Reading the interface of a nanobody modelled against CSON002121

The target is CSON002121, a protein from the biting midge Culicoides sonorensis, and the sequence used here may be just one domain of it.

Target sequence: MFTSHLFTPEINDVRFNIRVLGMTDSYFIYIGQSECEIFDSLALAMKVPSNNEVVKTTIIESGDSTAEDIAFKLTKKLGKPVYLSCSGIEDRLVIQPGVINYIFNEVVPKLT

Starting nanobody: EVQLVESGGGLVQAGGSLRLSCVASGITSFTYLNAWYRQPPGNERDWVATIENDEAALADSVKGRFTVSRDNAKNTLYLQMNSLEPEDTATYYCWDWDEVIWGQGTLVTVSS

This is the structural model for those sequences.
Amino acid sequence: MFTSHLFTPEINDVRFNIRVLGMTDSYFIYIGQSECEIFDSLALAMKVPSNNEVVKTTIIESGDSTAEDIAFKLTKKLGKPVYLSCSGIEDRLVIQPGVINYIFNEVVPKLT
Amino acid sequence: EVQLVESGGGLVQAGGSLRLSCVASGITSFTYLNAWYRQPPGNERDWVATIENDEAALADSVKGRFTVSRDNAKNTLYLQMNSLEPEDTATYYCWDWDEVIWGQGTLVTVSS
Repeated sequence: MFTSHLFTPEINDVRFNIRVLGMTDSYFIYIGQSECEIFDSLALAMKVPSNNEVVKTTIIESGDSTAEDIAFKLTKKLGKPVYLSCSGIEDRLVIQPGVINYIFNEVVPKLT
Repeated sequence: EVQLVESGGGLVQAGGSLRLSCVASGITSFTYLNAWYRQPPGNERDWVATIENDEAALADSVKGRFTVSRDNAKNTLYLQMNSLEPEDTATYYCWDWDEVIWGQGTLVTVSS
């Protein structure tokens, strides 16, 4: 069973697309600016079956750990593997807090 | 359970100052990324300030008047608000990136 969601929030006067593909036992989530969506990062987070720890790994390296950190938190919250790609949210002080807050307050509730 | 508790709000005349505090229960330190948001009456919650380690960013509307700081030994986040204006009237919320949670809020009312 596949599900699809699109969220288009405006955060700090920047419009974003947050695209969520719900797969049988995992999520793929893309976060990018609406006017210039770029796919240049990809991370996976998942739970280790033996001890329920969440681990994260880089599939496509982007030069920072943004995708990995977000995927890690989402897997902790959702309990399922998360593939995450993001672009245009590298500003940890101004942009990223608003985007993360939106995801956890508006996106995650729609997935559970 | 981790909870954030804001305090220091109240009624103040324009031009006055207030210092808001946010204390975390159950968290051993505010060492990652933390933020202040505010919700004016009848409006959406707006970003005010973010701090990561010793680096801070503030919204343009409060630059030069507000300062965000953190005392990791006391597990407390601060927002110093100077030269307050009626437009600063709002419920102020602290936010923690690590747990992705909000406080209950503290009301600041600025009268002219």

The target's site combines helical residues (D69, K73, K76, Q96, P97, G98, I100, N101, F104 and N105) with loop residues (N12, R92, L93 and V94). Both chains are numbered sequentially, without antibody-specific numbering. Every structure and outcome here is computed, and none comes from a binding measurement.

Each mutant is compared with the parent, meaning the best design so far. Mutations are always in the nanobody, and the residues they contact are the target's.

1. Problem: T50 in CDR2 packs on target L93 and hydrogen-bonds to its backbone. What does T50S do? Solution: The mutant outperforms the starting design by a wide margin in silico and becomes the parent. Serine keeps both interactions, while nanobody W97 trades contact with target D69 for Q96. Dropping a methyl group may let the hydroxyl fit more comfortably against the loop.

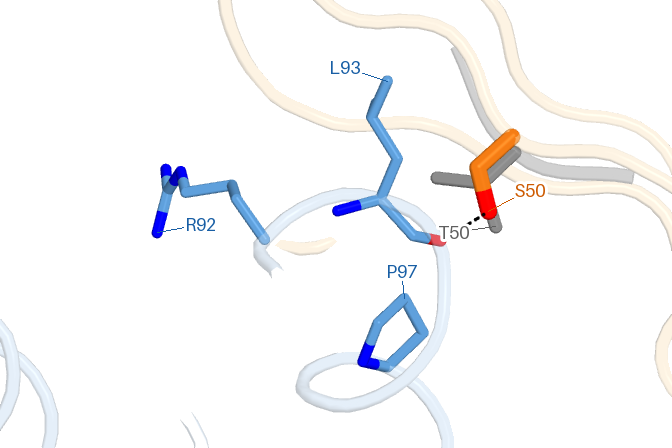
T50S near target R92, L93 and P97, with the old side chain gray, the new one orange and target residues blue. Only one of the repeated predictions is pictured each time, with dashes for its possible hydrogen bonds; only those that persist from model to model count as bonds in the text.

2. Problem: In CDR2, I51 grazes target L93, E52 packs and forms a salt bridge with R92, and A57 rests on L93. How do I51H, E52A and A57I fare together? Solution: They underperform badly in silico, leaving no reliable pose. Losing the salt bridge is a plausible cause, but the mutations cannot be separated.

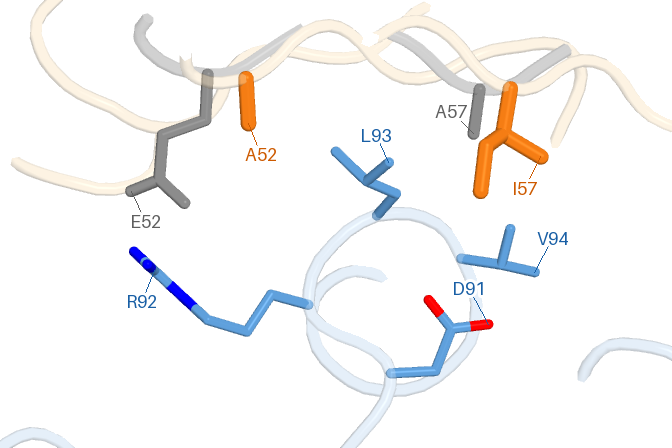
A57I and E52A beside target D91, R92, L93 and V94.

3. Problem: V100 in CDR3 packs against target F104. What follows from V100M? Solution: In silico, the mutant greatly underperforms. Methionine reaches target D69, I70, K73 and I100, but the pose shifts and nanobody S50 and Y37 lose their hydrogen bonds to the backbone of target L93 and G98, respectively. The longer side chain seems to gain contacts by displacing the binder.

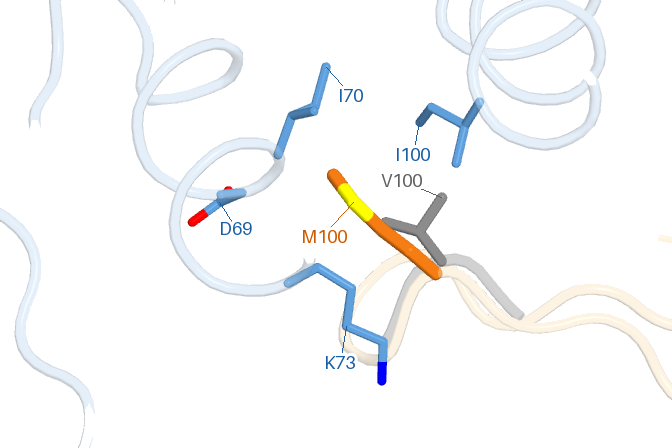
V100M among target D69, I70, K73 and I100, with the old binder laid onto the new pose.

4. Problem: W97 in CDR3 packs on target K73, R92, Q96 and I100, and its backbone hydrogen-bonds to K73. How does W97Y compare? Solution: It outperforms the parent in silico and is carried forward. Tyrosine keeps the backbone bond and the packing on K73 and I100, and adds a hydrogen bond to D69. A ring tipped with a hydroxyl probably suits this partly greasy, partly polar patch.

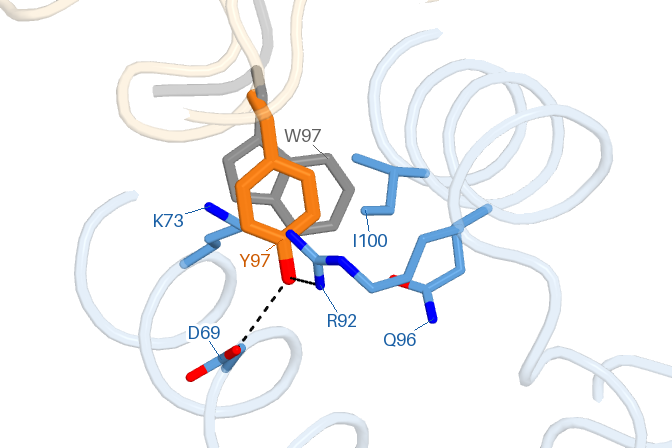
W97Y with target D69, K73, R92, Q96 and I100.

5. Problem: Nanobody E52 pairs with target R92, Y97 bonds to D69 and K73, and V100 packs on K73, I100 and F104. What happens with E52A, Y97F and V100G? Solution: The combination severely underperforms in silico, and no pose can be trusted. A charge, a hydroxyl and a nonpolar side chain vanish at once, so any of them could be responsible.

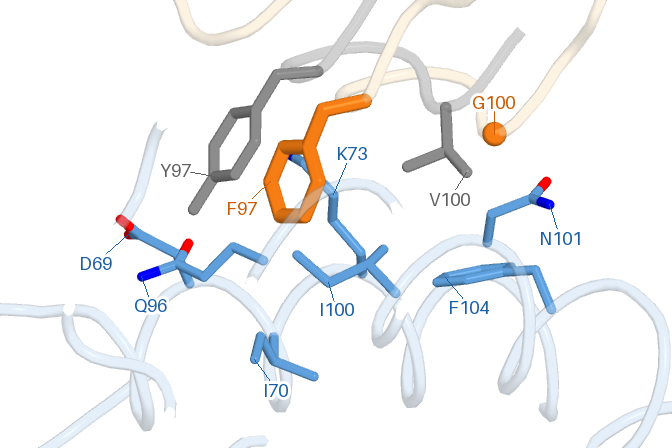
Y97F and V100G near target D69, K73, I100 and F104.

6. Problem: Nanobody S50 bonds to the backbone of target L93, E52 pairs with R92, and A57 packs on L93. What is the effect of S50G, E52S and A57Y? Solution: This mutant underperforms by a long way in silico. Tyrosine packs on L93, but G50 and S52 only brush it. The missing hydrogen bond and salt bridge probably both weaken the hold on the loop.

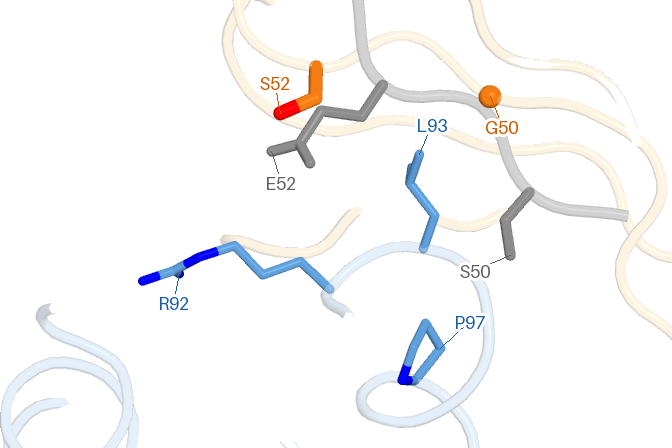
S50G and E52S beside target R92, L93 and P97.

7. Problem: Nanobody Y97 hydrogen-bonds to target D69 and K73 and packs on K73 and I100. Where does Y97L leave the design? Solution: It underperforms heavily in silico. Leucine retains the packing but neither hydrogen bond, and neighbouring nanobody D98 loses its backbone bond to K73. Nonpolar contact alone appears insufficient, perhaps because a ring helps position CDR3.

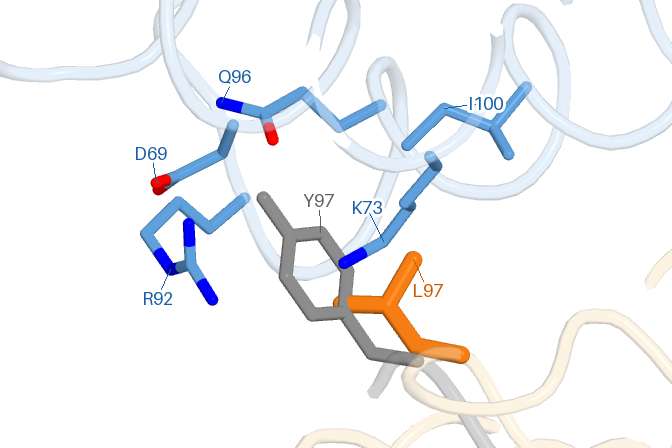
Y97L with target D69, K73, R92, Q96 and I100.

8. Problem: Nanobody V100 sits against target K73, I100 and F104. What does V100Q bring? Solution: The mutant falls far behind, underperforming the parent in silico. Glutamine packs only on F104, and nanobody Y97 loses its backbone bond to K73. A longer, polar side chain probably fits this largely nonpolar niche poorly.

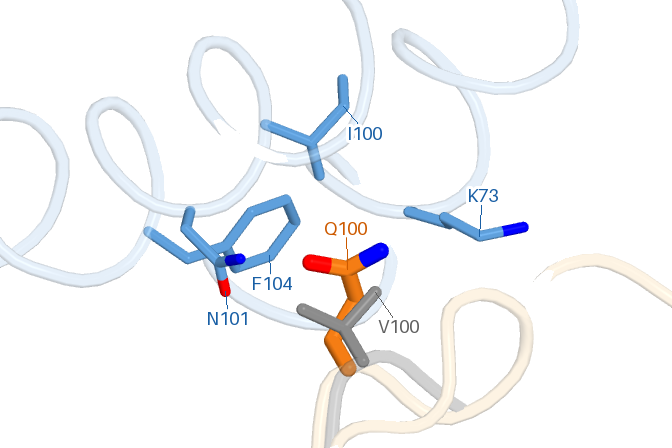
V100Q near target K73, I100, N101 and F104.

9. Problem: With nanobody V100 again packed on target K73, I100 and F104, how does V100W perform? Solution: Tryptophan, too, underperforms by a large margin in silico. It keeps those partners and adds D69 and I70, yet nanobody Y37 loses a hydrogen bond to target N101 and L33 leaves P97. As with methionine, extra bulk seems to unsettle the wider interface.

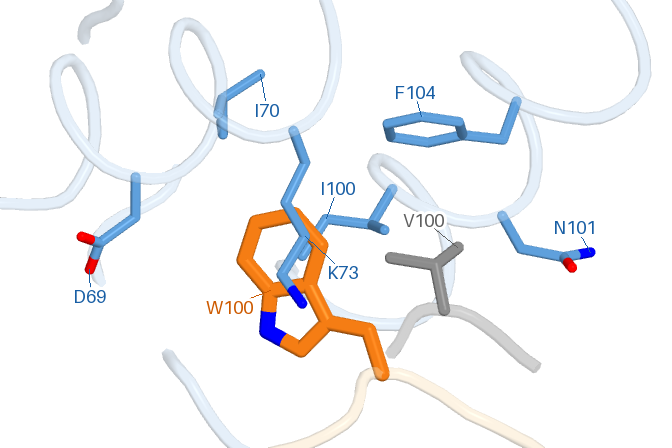
V100W among target D69, I70, K73, I100, N101 and F104.

10. Problem: A56 in CDR2 makes only glancing contact with target L93. What comes of A56I? Solution: The mutant roughly matches the parent in silico and is not kept. Isoleucine is just as marginal to L93, suggesting that this position lies outside the packed interface.

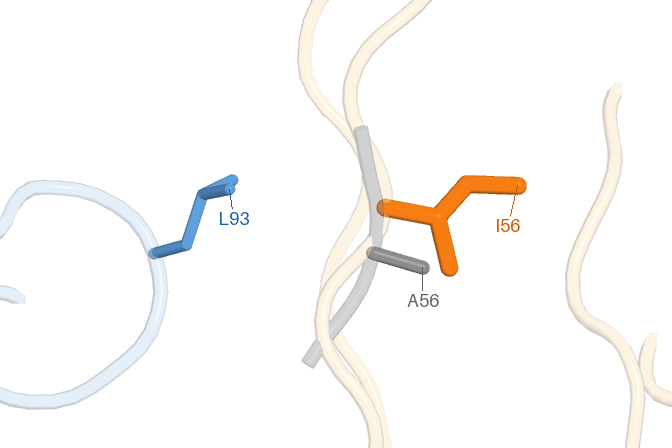
A56I beside target L93.

11. Problem: E55 in CDR2 also skims target L93. What does the charge reversal E55R do? Solution: In silico the two designs are about level, so the parent stays. Arginine packs on L93, while nanobody L33 loses its packing on L93 and P97. The gain and losses may cancel.

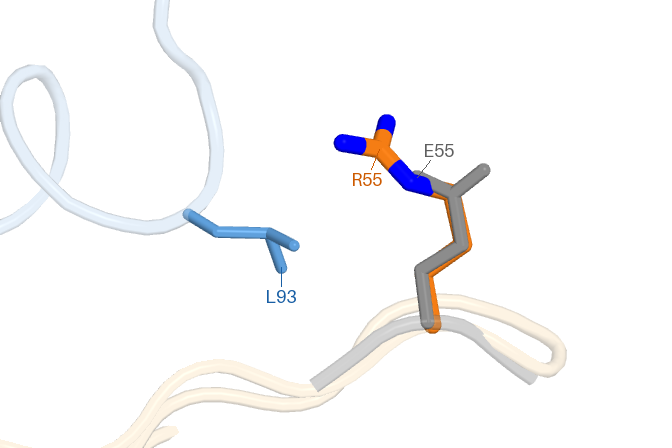
E55R beside target L93.

12. Problem: W95 in CDR3 packs on target P97, I100 and N101 and hydrogen-bonds to N101. How does W95F fare? Solution: It underperforms sharply in silico. Phenylalanine touches only P97, and nanobody Y37 and Y97 lose their bonds to target N101 and K73, although Y97 picks up Q96. Tryptophan's broad ring and NH donor probably both help it span this helix.

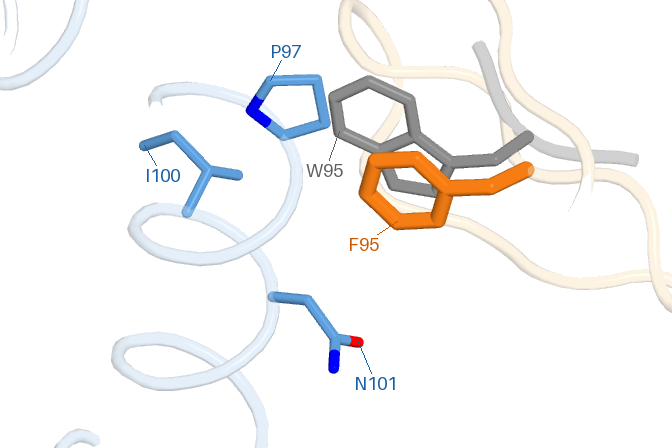
W95F facing target P97, I100 and N101.

13. Problem: Nanobody S50 packs on target L93 and bonds to its backbone. What does S50G do on its own? Solution: This single mutation is enough to make the design underperform greatly in silico. Glycine scarcely meets L93, and nanobody Y37 and W95 both lose hydrogen bonds to target N101. Since serine also beats threonine, the position seems to need a hydroxyl with minimal bulk.

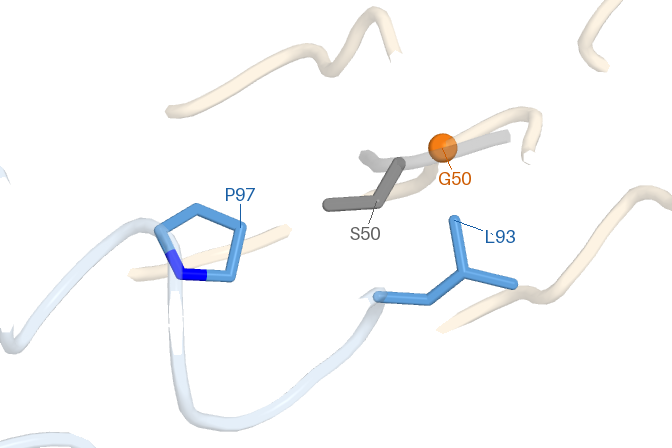
S50G near target L93 and P97.

14. Problem: L33 in CDR1 packs on target R92, L93 and P97, while nanobody E52 pairs with R92 and E55 grazes L93. What results from L33M, E52K and E55D? Solution: The mutant underperforms in silico. Methionine keeps leucine's partners and aspartate stays peripheral, but lysine puts a positive charge beside R92. Swapping attraction for repulsion is the likeliest cause, though it is not tested alone.

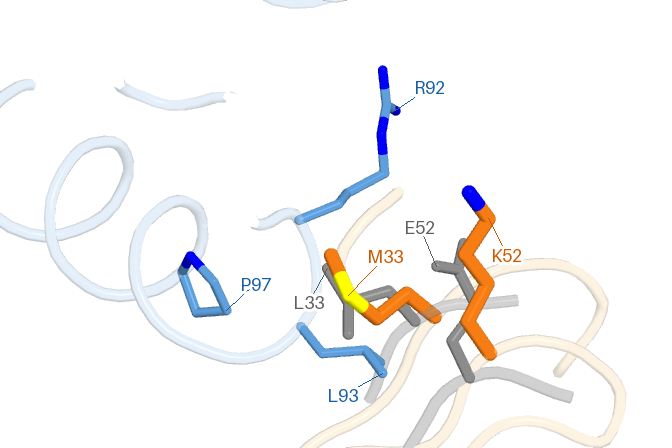
L33M and E52K with target R92, L93 and P97.

15. Problem: Nanobody L33 and S50 both contact target L93, and Y97 engages D69, K73 and I100. How do L33R, S50M and Y97Q behave together? Solution: They drastically underperform in silico, with no dependable pose. Added charge near target R92, a bulkier residue at nanobody position 50 and a missing ring are all possible explanations.

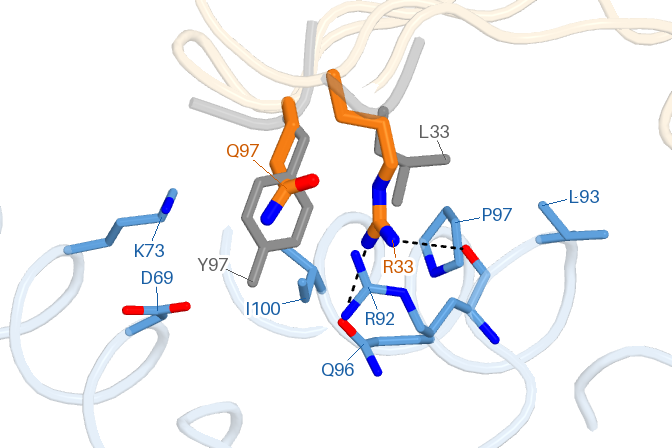
Y97Q and L33R near target D69, K73, R92, L93, P97 and I100.

16. Problem: Nanobody L33 lies on target R92, L93 and P97, while E55 and A56 only brush L93. What about L33E, E55A and A56V? Solution: The mutant underperforms severely in silico and yields no convincing pose. Other single mutations at 55 and 56 are tolerated, so suspicion falls on placing glutamate against nonpolar L93 and P97, but this remains an inference.

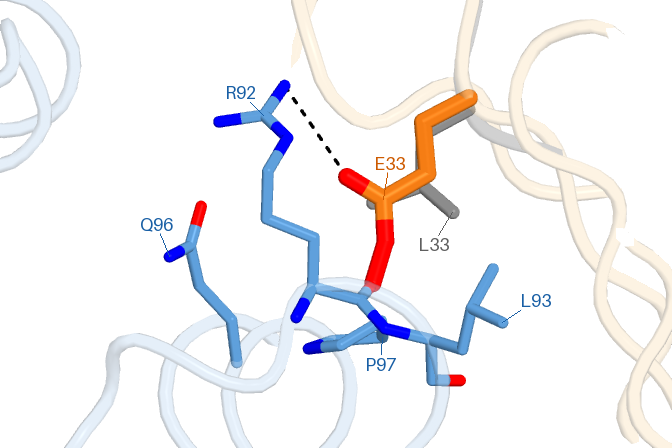
L33E beside target R92, L93, Q96 and P97.

17. Problem: F30 in CDR1 and D54 in CDR2 have no lasting target contact, and nanobody E55 grazes L93. What do F30D, D54S and E55R do together? Solution: The mutant outperforms the parent in silico and replaces it. D30 and S54 still make no steady contact, while R55 packs on L93 near the like-charged R92, and nanobody L33 loses L93 and P97. E55R alone makes little difference, and the contacts do not explain the gain.

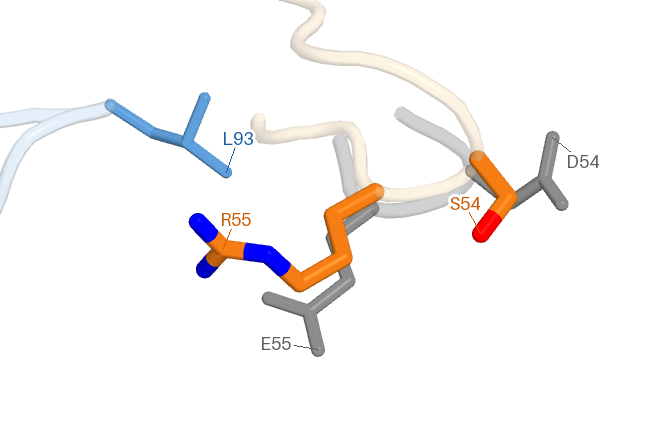
E55R and D54S with target L93.

18. Problem: Nanobody E52 forms a salt bridge with target R92, A57 packs on L93, and D98 lightly touches K73. What is the outcome of E52D, A57P and D98S? Solution: In silico, the mutant underperforms by a wide margin. D52 packs on L93 without the salt bridge, proline meets L93 and V94, and serine stays marginal. Nanobody R55 pairs with target D91, but Y97 loses a hydrogen bond to R92. Aspartate may be too short, although the other mutations could contribute.

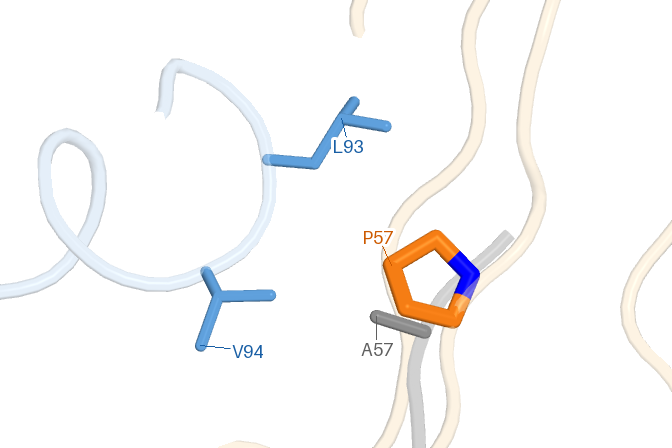
A57P beside target L93 and V94.

The best design overall is mutant 17, carrying F30D, T50S, D54S, E55R and W97Y. It far outperforms the start in silico, and its interface is predicted with confidence.

Final nanobody: EVQLVESGGGLVQAGGSLRLSCVASGITSDTYLNAWYRQPPGNERDWVASIENSRAALADSVKGRFTVSRDNAKNTLYLQMNSLEPEDTATYYCWDYDEVIWGQGTLVTVSS

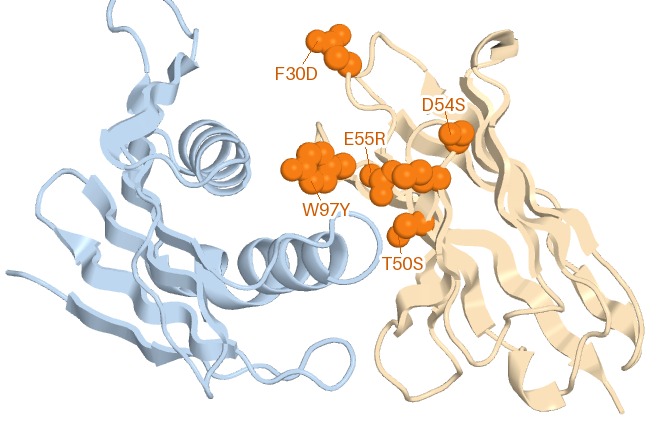
The final complex, with the target pale blue, the binder pale orange and side chains that differ from the start as orange spheres.

At the target's R92–V94 loop, the predictions favor a small hydroxyl at nanobody position 50, bonded to the L93 backbone. They also appear to favor glutamate at 52 to pair with R92 and a nonpolar residue at 33, though both positions change only in combinations. Nanobody W47, R55 and A57 add packing on the loop.

Along the target's helices, the predictions favor tryptophan at nanobody position 95 across P97, I100 and N101, and tyrosine at 97 against K73 and I100, with its hydroxyl among polar neighbours. In the final model, that tyrosine bonds to target R92 and Q96 as well as K73. Compact valine is preferred at nanobody position 100, beside target F104, while framework Y37 and W102 engage the target's G98 backbone and N101, respectively.

The models argue against glycine at nanobody position 50, phenylalanine at 95, leucine at 97 and larger side chains at 100, and more tentatively against charge at 33 or replacing glutamate at 52. Positions 55 and 56 look more forgiving. Extra contacts are not predicted to help when they cost the hydrogen bonds that hold the pose.